The target is a bacterial UTRA domain-containing protein, or one domain of it. Its binding site combines an exposed β-strand with the neighbouring helices and loops.

Target sequence: MHKIDPNRTDLIEEFDAKPDGPHSHELALALNRLRIGPLKERFIVVCTKPRREWAVARMPLERGQPLDFIEGAVFDNADDASRKVFRLRWHAVTGQEVA

Starting nanobody: EVQLVESGGGLVQPGGSLRLSCAASGFTFGDYHMHWVRQAPGKGLEWIGRIETSGSTNYAPSLKSLVTISRDNSKNTLYLQMNSLRAEDTATYYCVRQKTTDPGFVLEHWGQGTTVTVSS

In silico complex, binder last:
Amino acid sequence: MHKIDPNRTDLIEEFDAKPDGPHSHELALALNRLRIGPLKERFIVVCTKPRREWAVARMPLERGQPLDFIEGAVFDNADDASRKVFRLRWHAVTGQEVA
Amino acid sequence: EVQLVESGGGLVQPGGSLRLSCAASGFTFGDYHMHWVRQAPGKGLEWIGRIETSGSTNYAPSLKSLVTISRDNSKNTLYLQMNSLRAEDTATYYCVRQKTTDPGFVLEHWGQGTTVTVSS
Repeated sequence: MHKIDPNRTDLIEEFDAKPDGPHSHELALALNRLRIGPLKERFIVVCTKPRREWAVARMPLERGQPLDFIEGAVFDNADDASRKVFRLRWHAVTGQEVA
Repeated sequence: EVQLVESGGGLVQPGGSLRLSCAASGFTFGDYHMHWVRQAPGKGLEWIGRIETSGSTNYAPSLKSLVTISRDNSKNTLYLQMNSLRAEDTATYYCVRQKTTDPGFVLEHWGQGTTVTVSS
């Protein structure tokens, strides 16, 4: 998989339905591509309150710099946090936002 | 109950090396990706790296040449080897279990941390 077609919204729908998988072959390739996005746009989910709160952060480039928690990207379940990360990666790689 | 207990912290001279350990219990250790994260005094969290169930590793680009993460599934133990330590590496180091093997990088269960102080 060398490039993600931004019009493949069916991949987004598949991910939203089952963030943990199992994933189709095409979605798995897309996820691998999304993970290798721009160095400035790398993301991680931190469970900040056990079983209650998950927050999305951007990983910094420089040694010693802390995680940059994204304002408003706080969720009450891990799946919604993963869905947010998927969207951030999709935007970083394709230039398109997803609803 | 999931438990992660870090050890091996302490006082180290600049330029020195240190190996941290994390003893895991309450889950099937070999089924989970594991992470190291640190927090310097008065600072936010800094992700160091992860090791997959397969043994494959992924590091923060700025730390890639300075750290090595390994695991021994037979001993339910995660390791962090750190080299060429500087004062800026002074921090509390946390062992963290990822939620699942999915690509989401969800850091769900944390140990209580072990403190490393790098001082001359």

All structures and binding effects described here are computed, not measured. Numbering is sequential along each chain and follows no antibody scheme. In the starting design, Phe105 and Leu107 of the binder's CDR3 loop pair through backbone hydrogen bonds with the target strand at Val45 and Cys47, while framework Leu45 pairs with target Leu67. All edits fall in CDR3, and each mutant is built on the best design so far.

## Mutant 1

D102N/V106Y/L107W is predicted to weaken binding and is discarded. Binder Val106 and Leu107 originally rest against target Val45 and Ile44, respectively. Two large rings may crowd this strand pairing, although the mutant yields no reliable pose to confirm it.

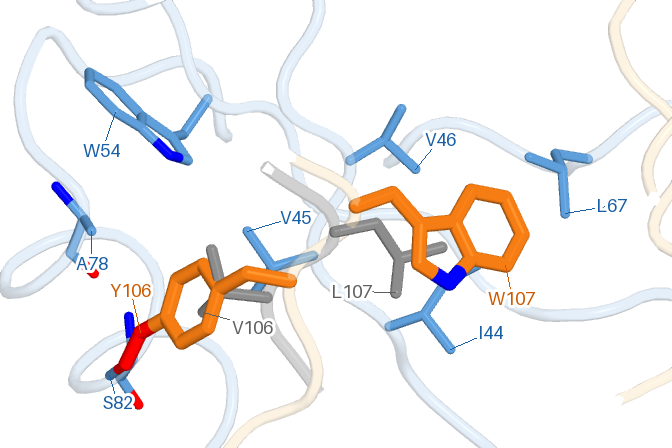
L107W and V106Y near target Ile44, Val45 and Trp54, with old side chains in gray, new ones in orange and target residues in blue. Dashes in these pictures mark polar contacts in a single prediction; the text goes by what most predictions agree on, which may be fewer bonds.

## Mutant 2

T100Y/P103D/L107M probably impairs binding in the model, so the starting design stands. Before the edits, binder Thr100 grazes target Asp20, and the Pro103 backbone hydrogen-bonds to target Arg89. The mutant cannot be placed with confidence, leaving the cause unresolved.

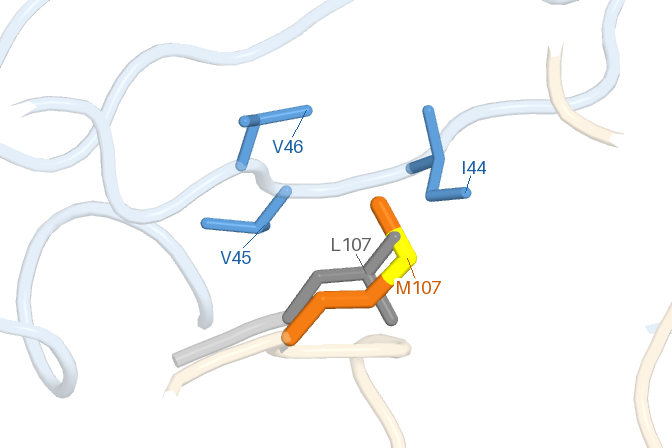
L107M beside target Ile44, Val45 and Val46.

## Mutant 3

With D102K/L107Y, modelled binding drops, and neither edit is kept. Lysine should relieve the repulsion between binder Asp102 and target Asp20, but tyrosine may fit poorly where Leu107 meets target Ile44. Without a dependable pose, both ideas remain conjecture.

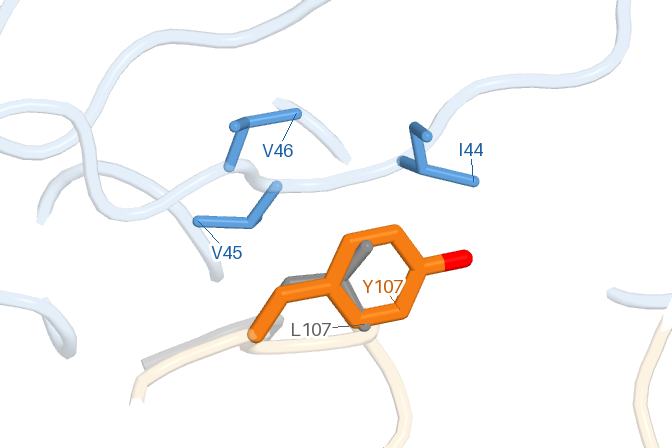
L107Y alongside target Ile44, Val45 and Val46.

## Mutant 4

K99R/D102P/P103V appears highly favourable to predicted binding, and all three edits are carried forward. Binder Pro102 removes the negative charge near target Asp20, packs against that residue and His23, and makes a backbone hydrogen bond to target Arg35. Where Pro103 offered a backbone hydrogen bond, Val103 nestles among target Phe15, Ser82, Val85 and Phe86. Arg99, however, lacks the salt bridge that Lys99 made with target Asp20.

The pose also shifts, bringing framework Leu45 against target Phe69 and parting framework Trp47 from target Ile44. Reduced repulsion and added nonpolar packing plausibly explain the gain, though no single edit can be credited.

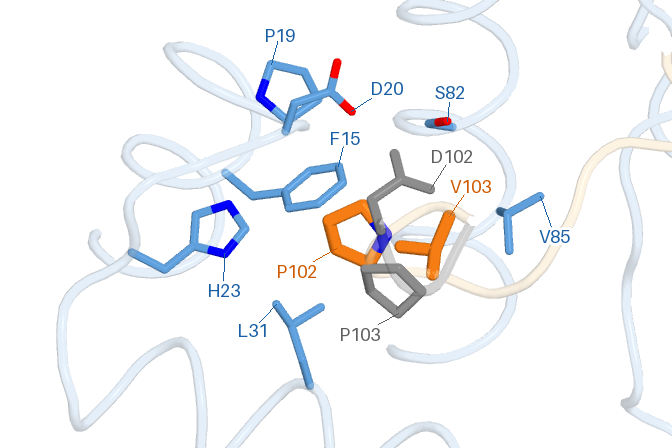
P103V and D102P among target Phe15, Asp20, His23, Ser82 and Val85.

## Mutant 5

The affinity of P102H/E108M is estimated to be far below that of the best design so far. The edits replace the proline lying against target Asp20 and His23 and the glutamate hydrogen-bonded to target Trp54. No credible pose emerges, and either loss could be responsible.

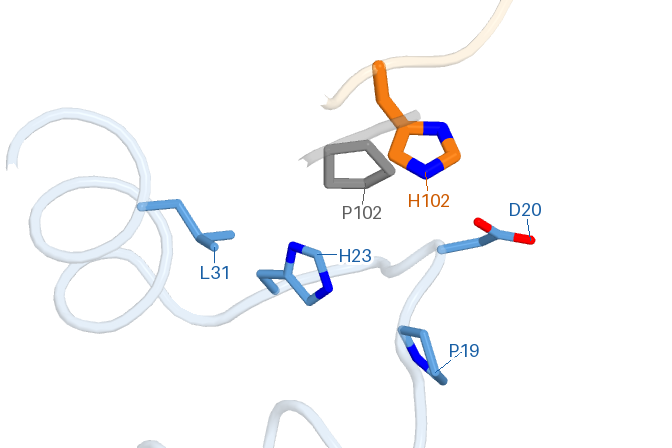
P102H, overlaid on the earlier design's pose, near target Pro19, Asp20, His23 and Leu31.

## Mutant 6

P102K/V103D/V106F is expected to leave the binder much less able to bind. Lys102 keeps the backbone bond to target Arg35 but loses proline's packing, and Asp103 only skims the surface that valine occupied. Phe106 reaches further, to target Trp54, Ala78 and Ser82, while binder Glu108 loses its bond to Trp54. The added aromatic contact apparently cannot offset these losses.

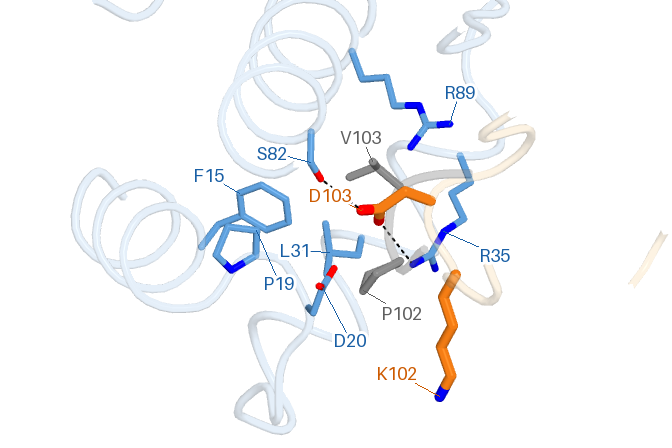
V103D and P102K near target Phe15, Asp20, Arg35 and Arg89.

## Mutant 7

F105M/L107M leaves predicted binding essentially unchanged and is not adopted. Both methionines lie against target Ile44, and the backbone bonds to target Val45 and Cys47 persist. Flexible nonpolar side chains thus seem able to preserve the strand pairing.

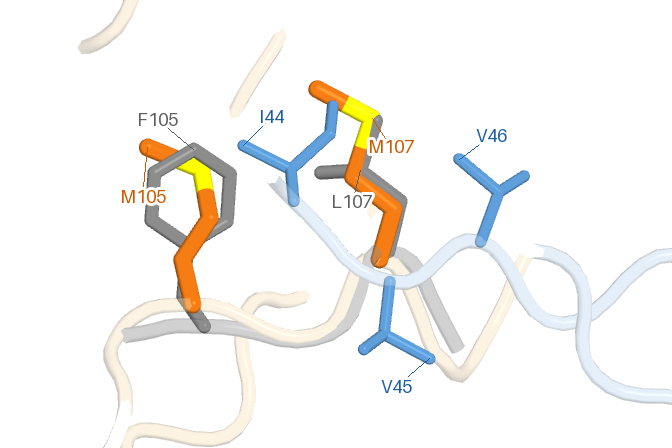
L107M and F105M along target Ile44, Val45 and Val46.

## Mutant 8

V106L/E108I probably impairs binding severely, according to the model, which finds no convincing pose. Isoleucine cannot reproduce the side-chain hydrogen bond from binder Glu108 to target Trp54. Leucine also lacks the β-branching of Val106, a feature that generally suits strands.

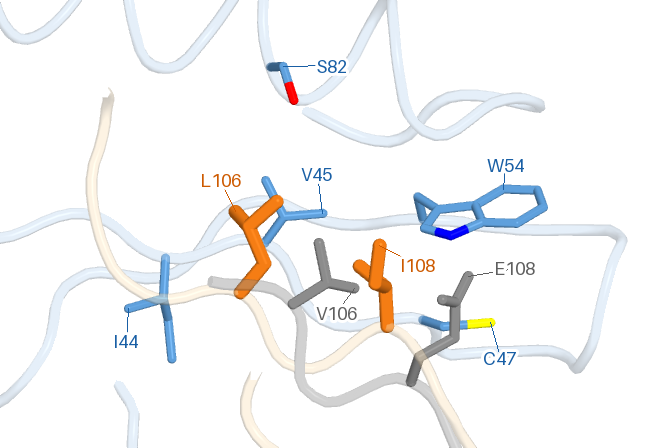
V106L and E108I near target Val45, Cys47 and Trp54.

## Mutant 9

With T101L/F105L, modelled binding rises, and this becomes the best design so far. Binder Thr101 only brushed target Ser82, whereas Leu101 also lightly reaches target Asp20 and Ala78. Leu105 retains phenylalanine's packing and backbone pairing, and binder Leu107 regains contact with target Ile44. These modest changes do not clearly account for the improvement.

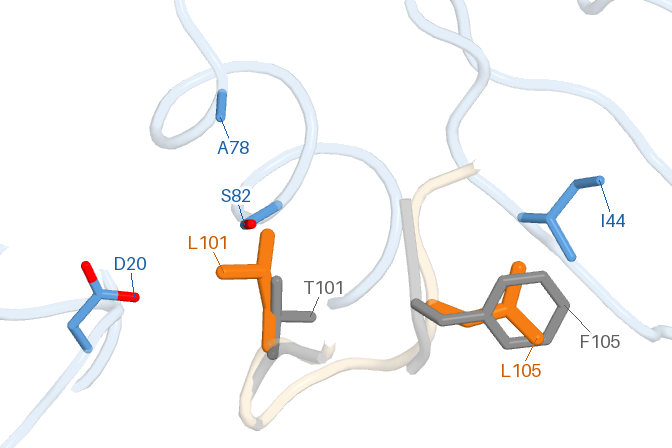
F105L and T101L with target Asp20, Ile44, Ala78 and Ser82.

## Mutant 10

In the best design so far, L101V/L107I appears strongly unfavourable to predicted binding. Binder Leu107 had packed against target Ile44 and Val46 while pairing with the strand. Moving its branch point toward the backbone may spoil that fit, but the pose is uncertain and Val101 may contribute.

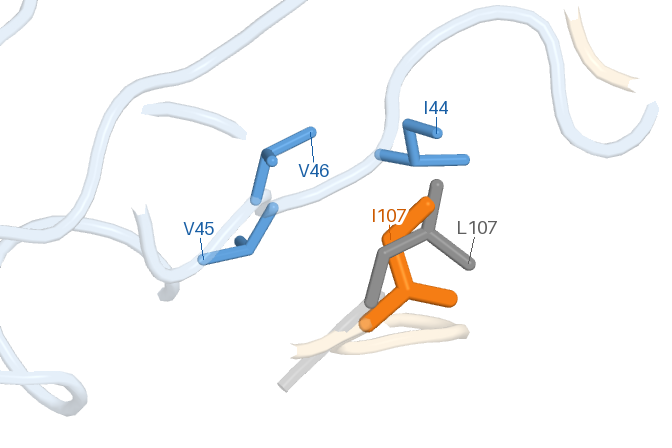
L107I beside target Ile44, Val45 and Val46.

## Mutant 11

The estimated affinity of V103I/L105R is close to that of the best design so far, which is retained. Ile103 preserves valine's contacts with target Phe15, Ser82, Val85 and Phe86. Arg105 still pairs with target Val45 and leans on Ile44, presumably through the aliphatic part of its side chain.

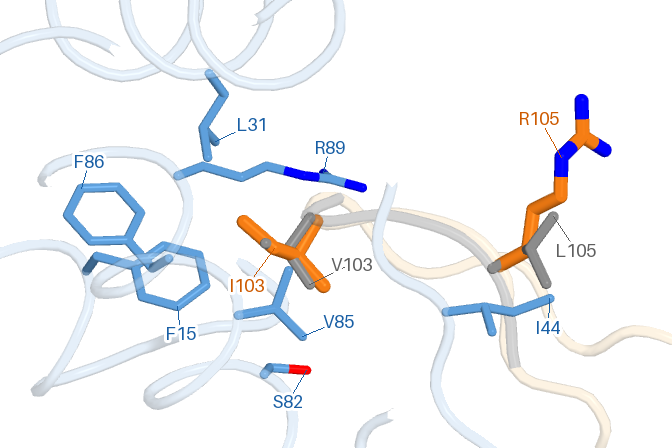
V103I and L105R near target Phe15, Ile44, Val85 and Phe86.

## Mutant 12

V103T/V106Y is predicted to leave the binder far less able to engage the target. Threonine would bring a hydroxyl into the largely nonpolar surroundings of binder Val103, and tyrosine would add bulk beside target Val45. Either may be costly, though no trustworthy pose is available.

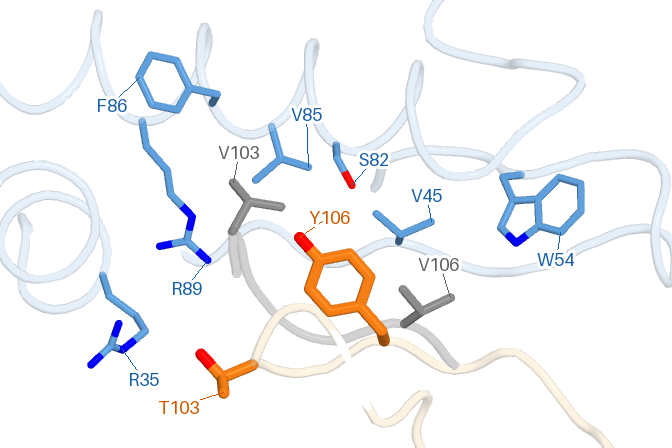
V103T and V106Y, overlaid on the earlier design's pose, near target Val45, Trp54, Val85 and Phe86.

## Mutant 13

R99Y/L101Y/V103E greatly weakens computed binding despite new polar contacts. Glu103 forms salt bridges with target Arg35 and Arg89, and Tyr101 hydrogen-bonds to target Asp79, while Tyr99 makes no lasting contact. However, valine's packing at 103 disappears, as does that of framework Leu45 against target Leu67 and Phe69. Charge pairing seems a poor substitute for nonpolar contact here.

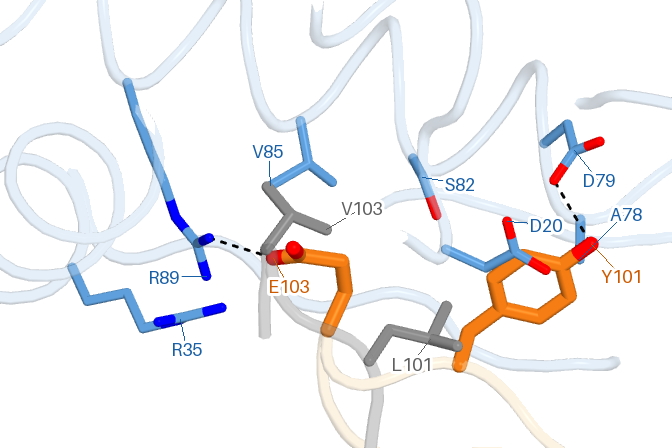
V103E and L101Y near target Asp20, Arg35, Asp79 and Arg89.

## Mutant 14

L105R/L107V probably impairs binding greatly in the model, and the pose is unresolved. Because Arg105 is tolerated in mutant 11, suspicion falls on Val107, which may be too short to match leucine's packing against target Ile44 and Val46.

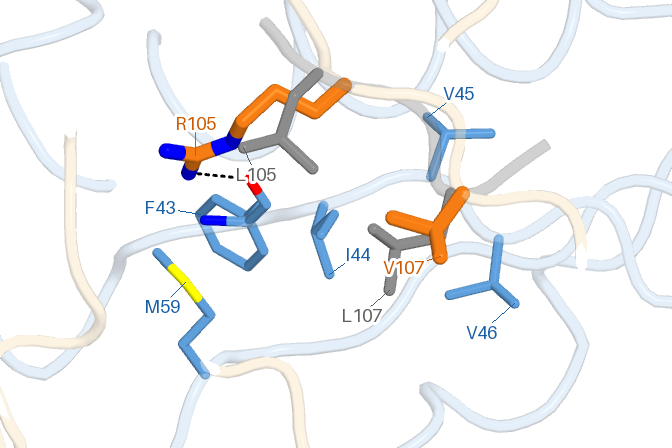
L107V and L105R near target Phe43, Ile44, Val46 and Met59.

## Mutant 15

With V106A/L107E, modelled binding drops sharply, and no reliable placement remains. Alanine offers less surface to target Val45, and glutamate would put a charge beside target Ile44 and Val46. Both plausibly erode the hydrophobic contact flanking the paired strands.

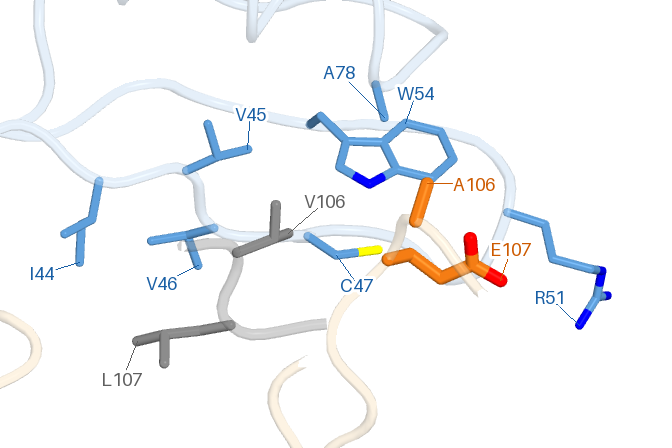
L107E and V106A, overlaid on the earlier design's pose, along target Ile44, Val45, Val46 and Cys47.

## Mutant 16

L101H/V106R/L107V appears very unfavourable to predicted binding. Binder Leu101 had only glancing contacts, whereas Val106 and Leu107 lay against the target strand. A charge at 106 and a shorter side chain at 107 are plausible causes, but the uncertain pose prevents a firm explanation.

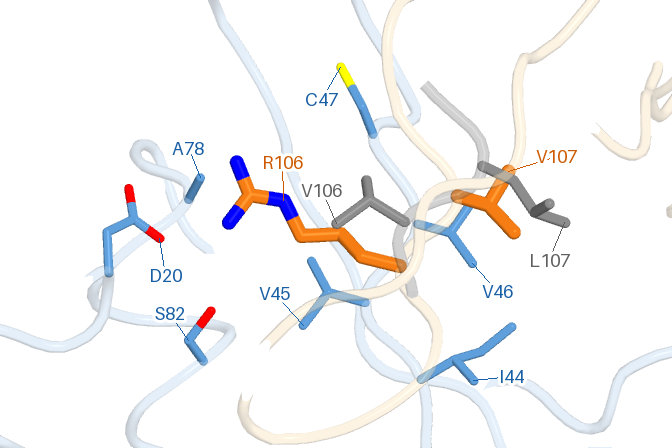
L107V and V106R near target Asp20, Ile44, Val45 and Val46.

## Mutant 17

The affinity of L105F/V106I is estimated to exceed that of the best design so far, and both edits are kept. The restored Phe105 makes the same contacts as leucine, while Ile106 holds target Val45 and extends to Trp54. Nearby packing rearranges: binder Leu101 settles on target Ser82, Pro102 trades target Asp20 for Phe15, and Val103 trades Phe15 for target Leu34. Isoleucine may help by adding reach while keeping β-branching, though its effect is not isolated.

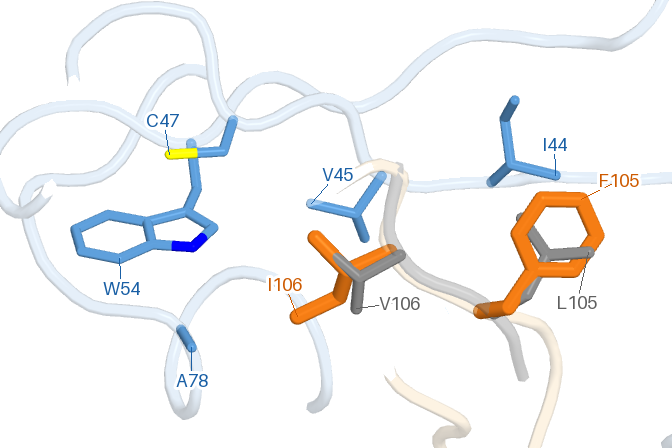
V106I and L105F near target Ile44, Val45 and Trp54.

## Mutant 18

L101H/G104K/I106M is expected to leave the binder much less able to bind. Binder Gly104 lies at the edge of target Phe43, where lysine may lack room or restrict the backbone. The other edits replace side chains packed against target Ser82, Val45 and Trp54. With no secure pose, these explanations are tentative.

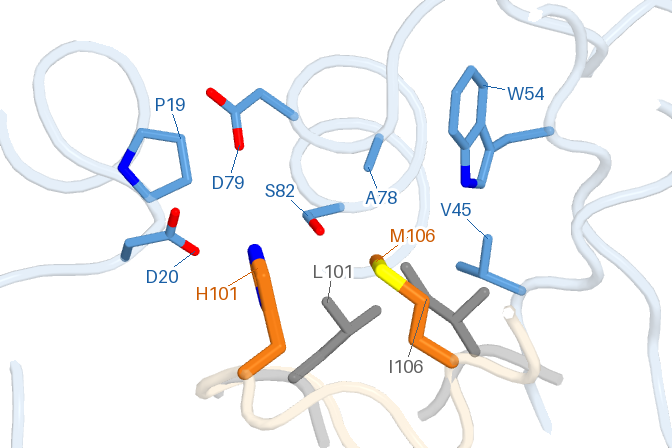
I106M and L101H near target Asp20, Val45, Trp54 and Ser82.

## The resulting design

Mutant 17 ranks highest overall, with a confidently modelled interface and far better predicted binding than the starting design, from which it differs by K99R/T101L/D102P/P103V/V106I.

Final sequence: EVQLVESGGGLVQPGGSLRLSCAASGFTFGDYHMHWVRQAPGKGLEWIGRIETSGSTNYAPSLKSLVTISRDNSKNTLYLQMNSLRAEDTATYYCVRQRTLPVGFILEHWGQGTTVTVSS

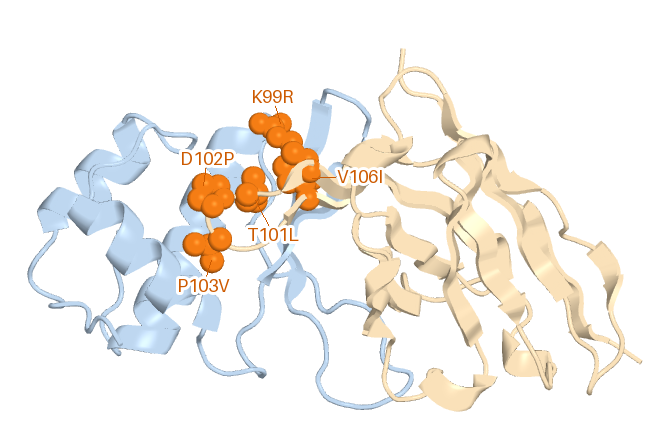
The final complex, with the target in pale blue, the binder in pale orange and side chains that differ from the start as orange spheres.

The predictions favour a CDR3 whose backbone at 105 and 107 pairs with target Val45 and Cys47, flanked by well-fitted nonpolar side chains. Binder position 107 suits leucine and can tolerate methionine, while 106 suits isoleucine or valine. Position 105 is more permissive, since phenylalanine, leucine, methionine and arginine can all rest against target Ile44. Toward the target's helices, the favoured binder residues are proline at 102 and valine or isoleucine at 103.

Around this core, the final model has binder Arg99 in a salt bridge with target Asp20, Leu101 on target Ser82 and Glu108 on target Cys47. Framework Leu45, Trp47 and Trp110 cover target Leu67, Met59 and Val46, respectively.

Because the edits come in combinations, individual liabilities are inferred. With that caveat, the predictions favour keeping binder Gly104 and Glu108, and avoiding polar or acidic residues at 103, aromatic or charged residues at 106 and 107, and β-branched residues at 107.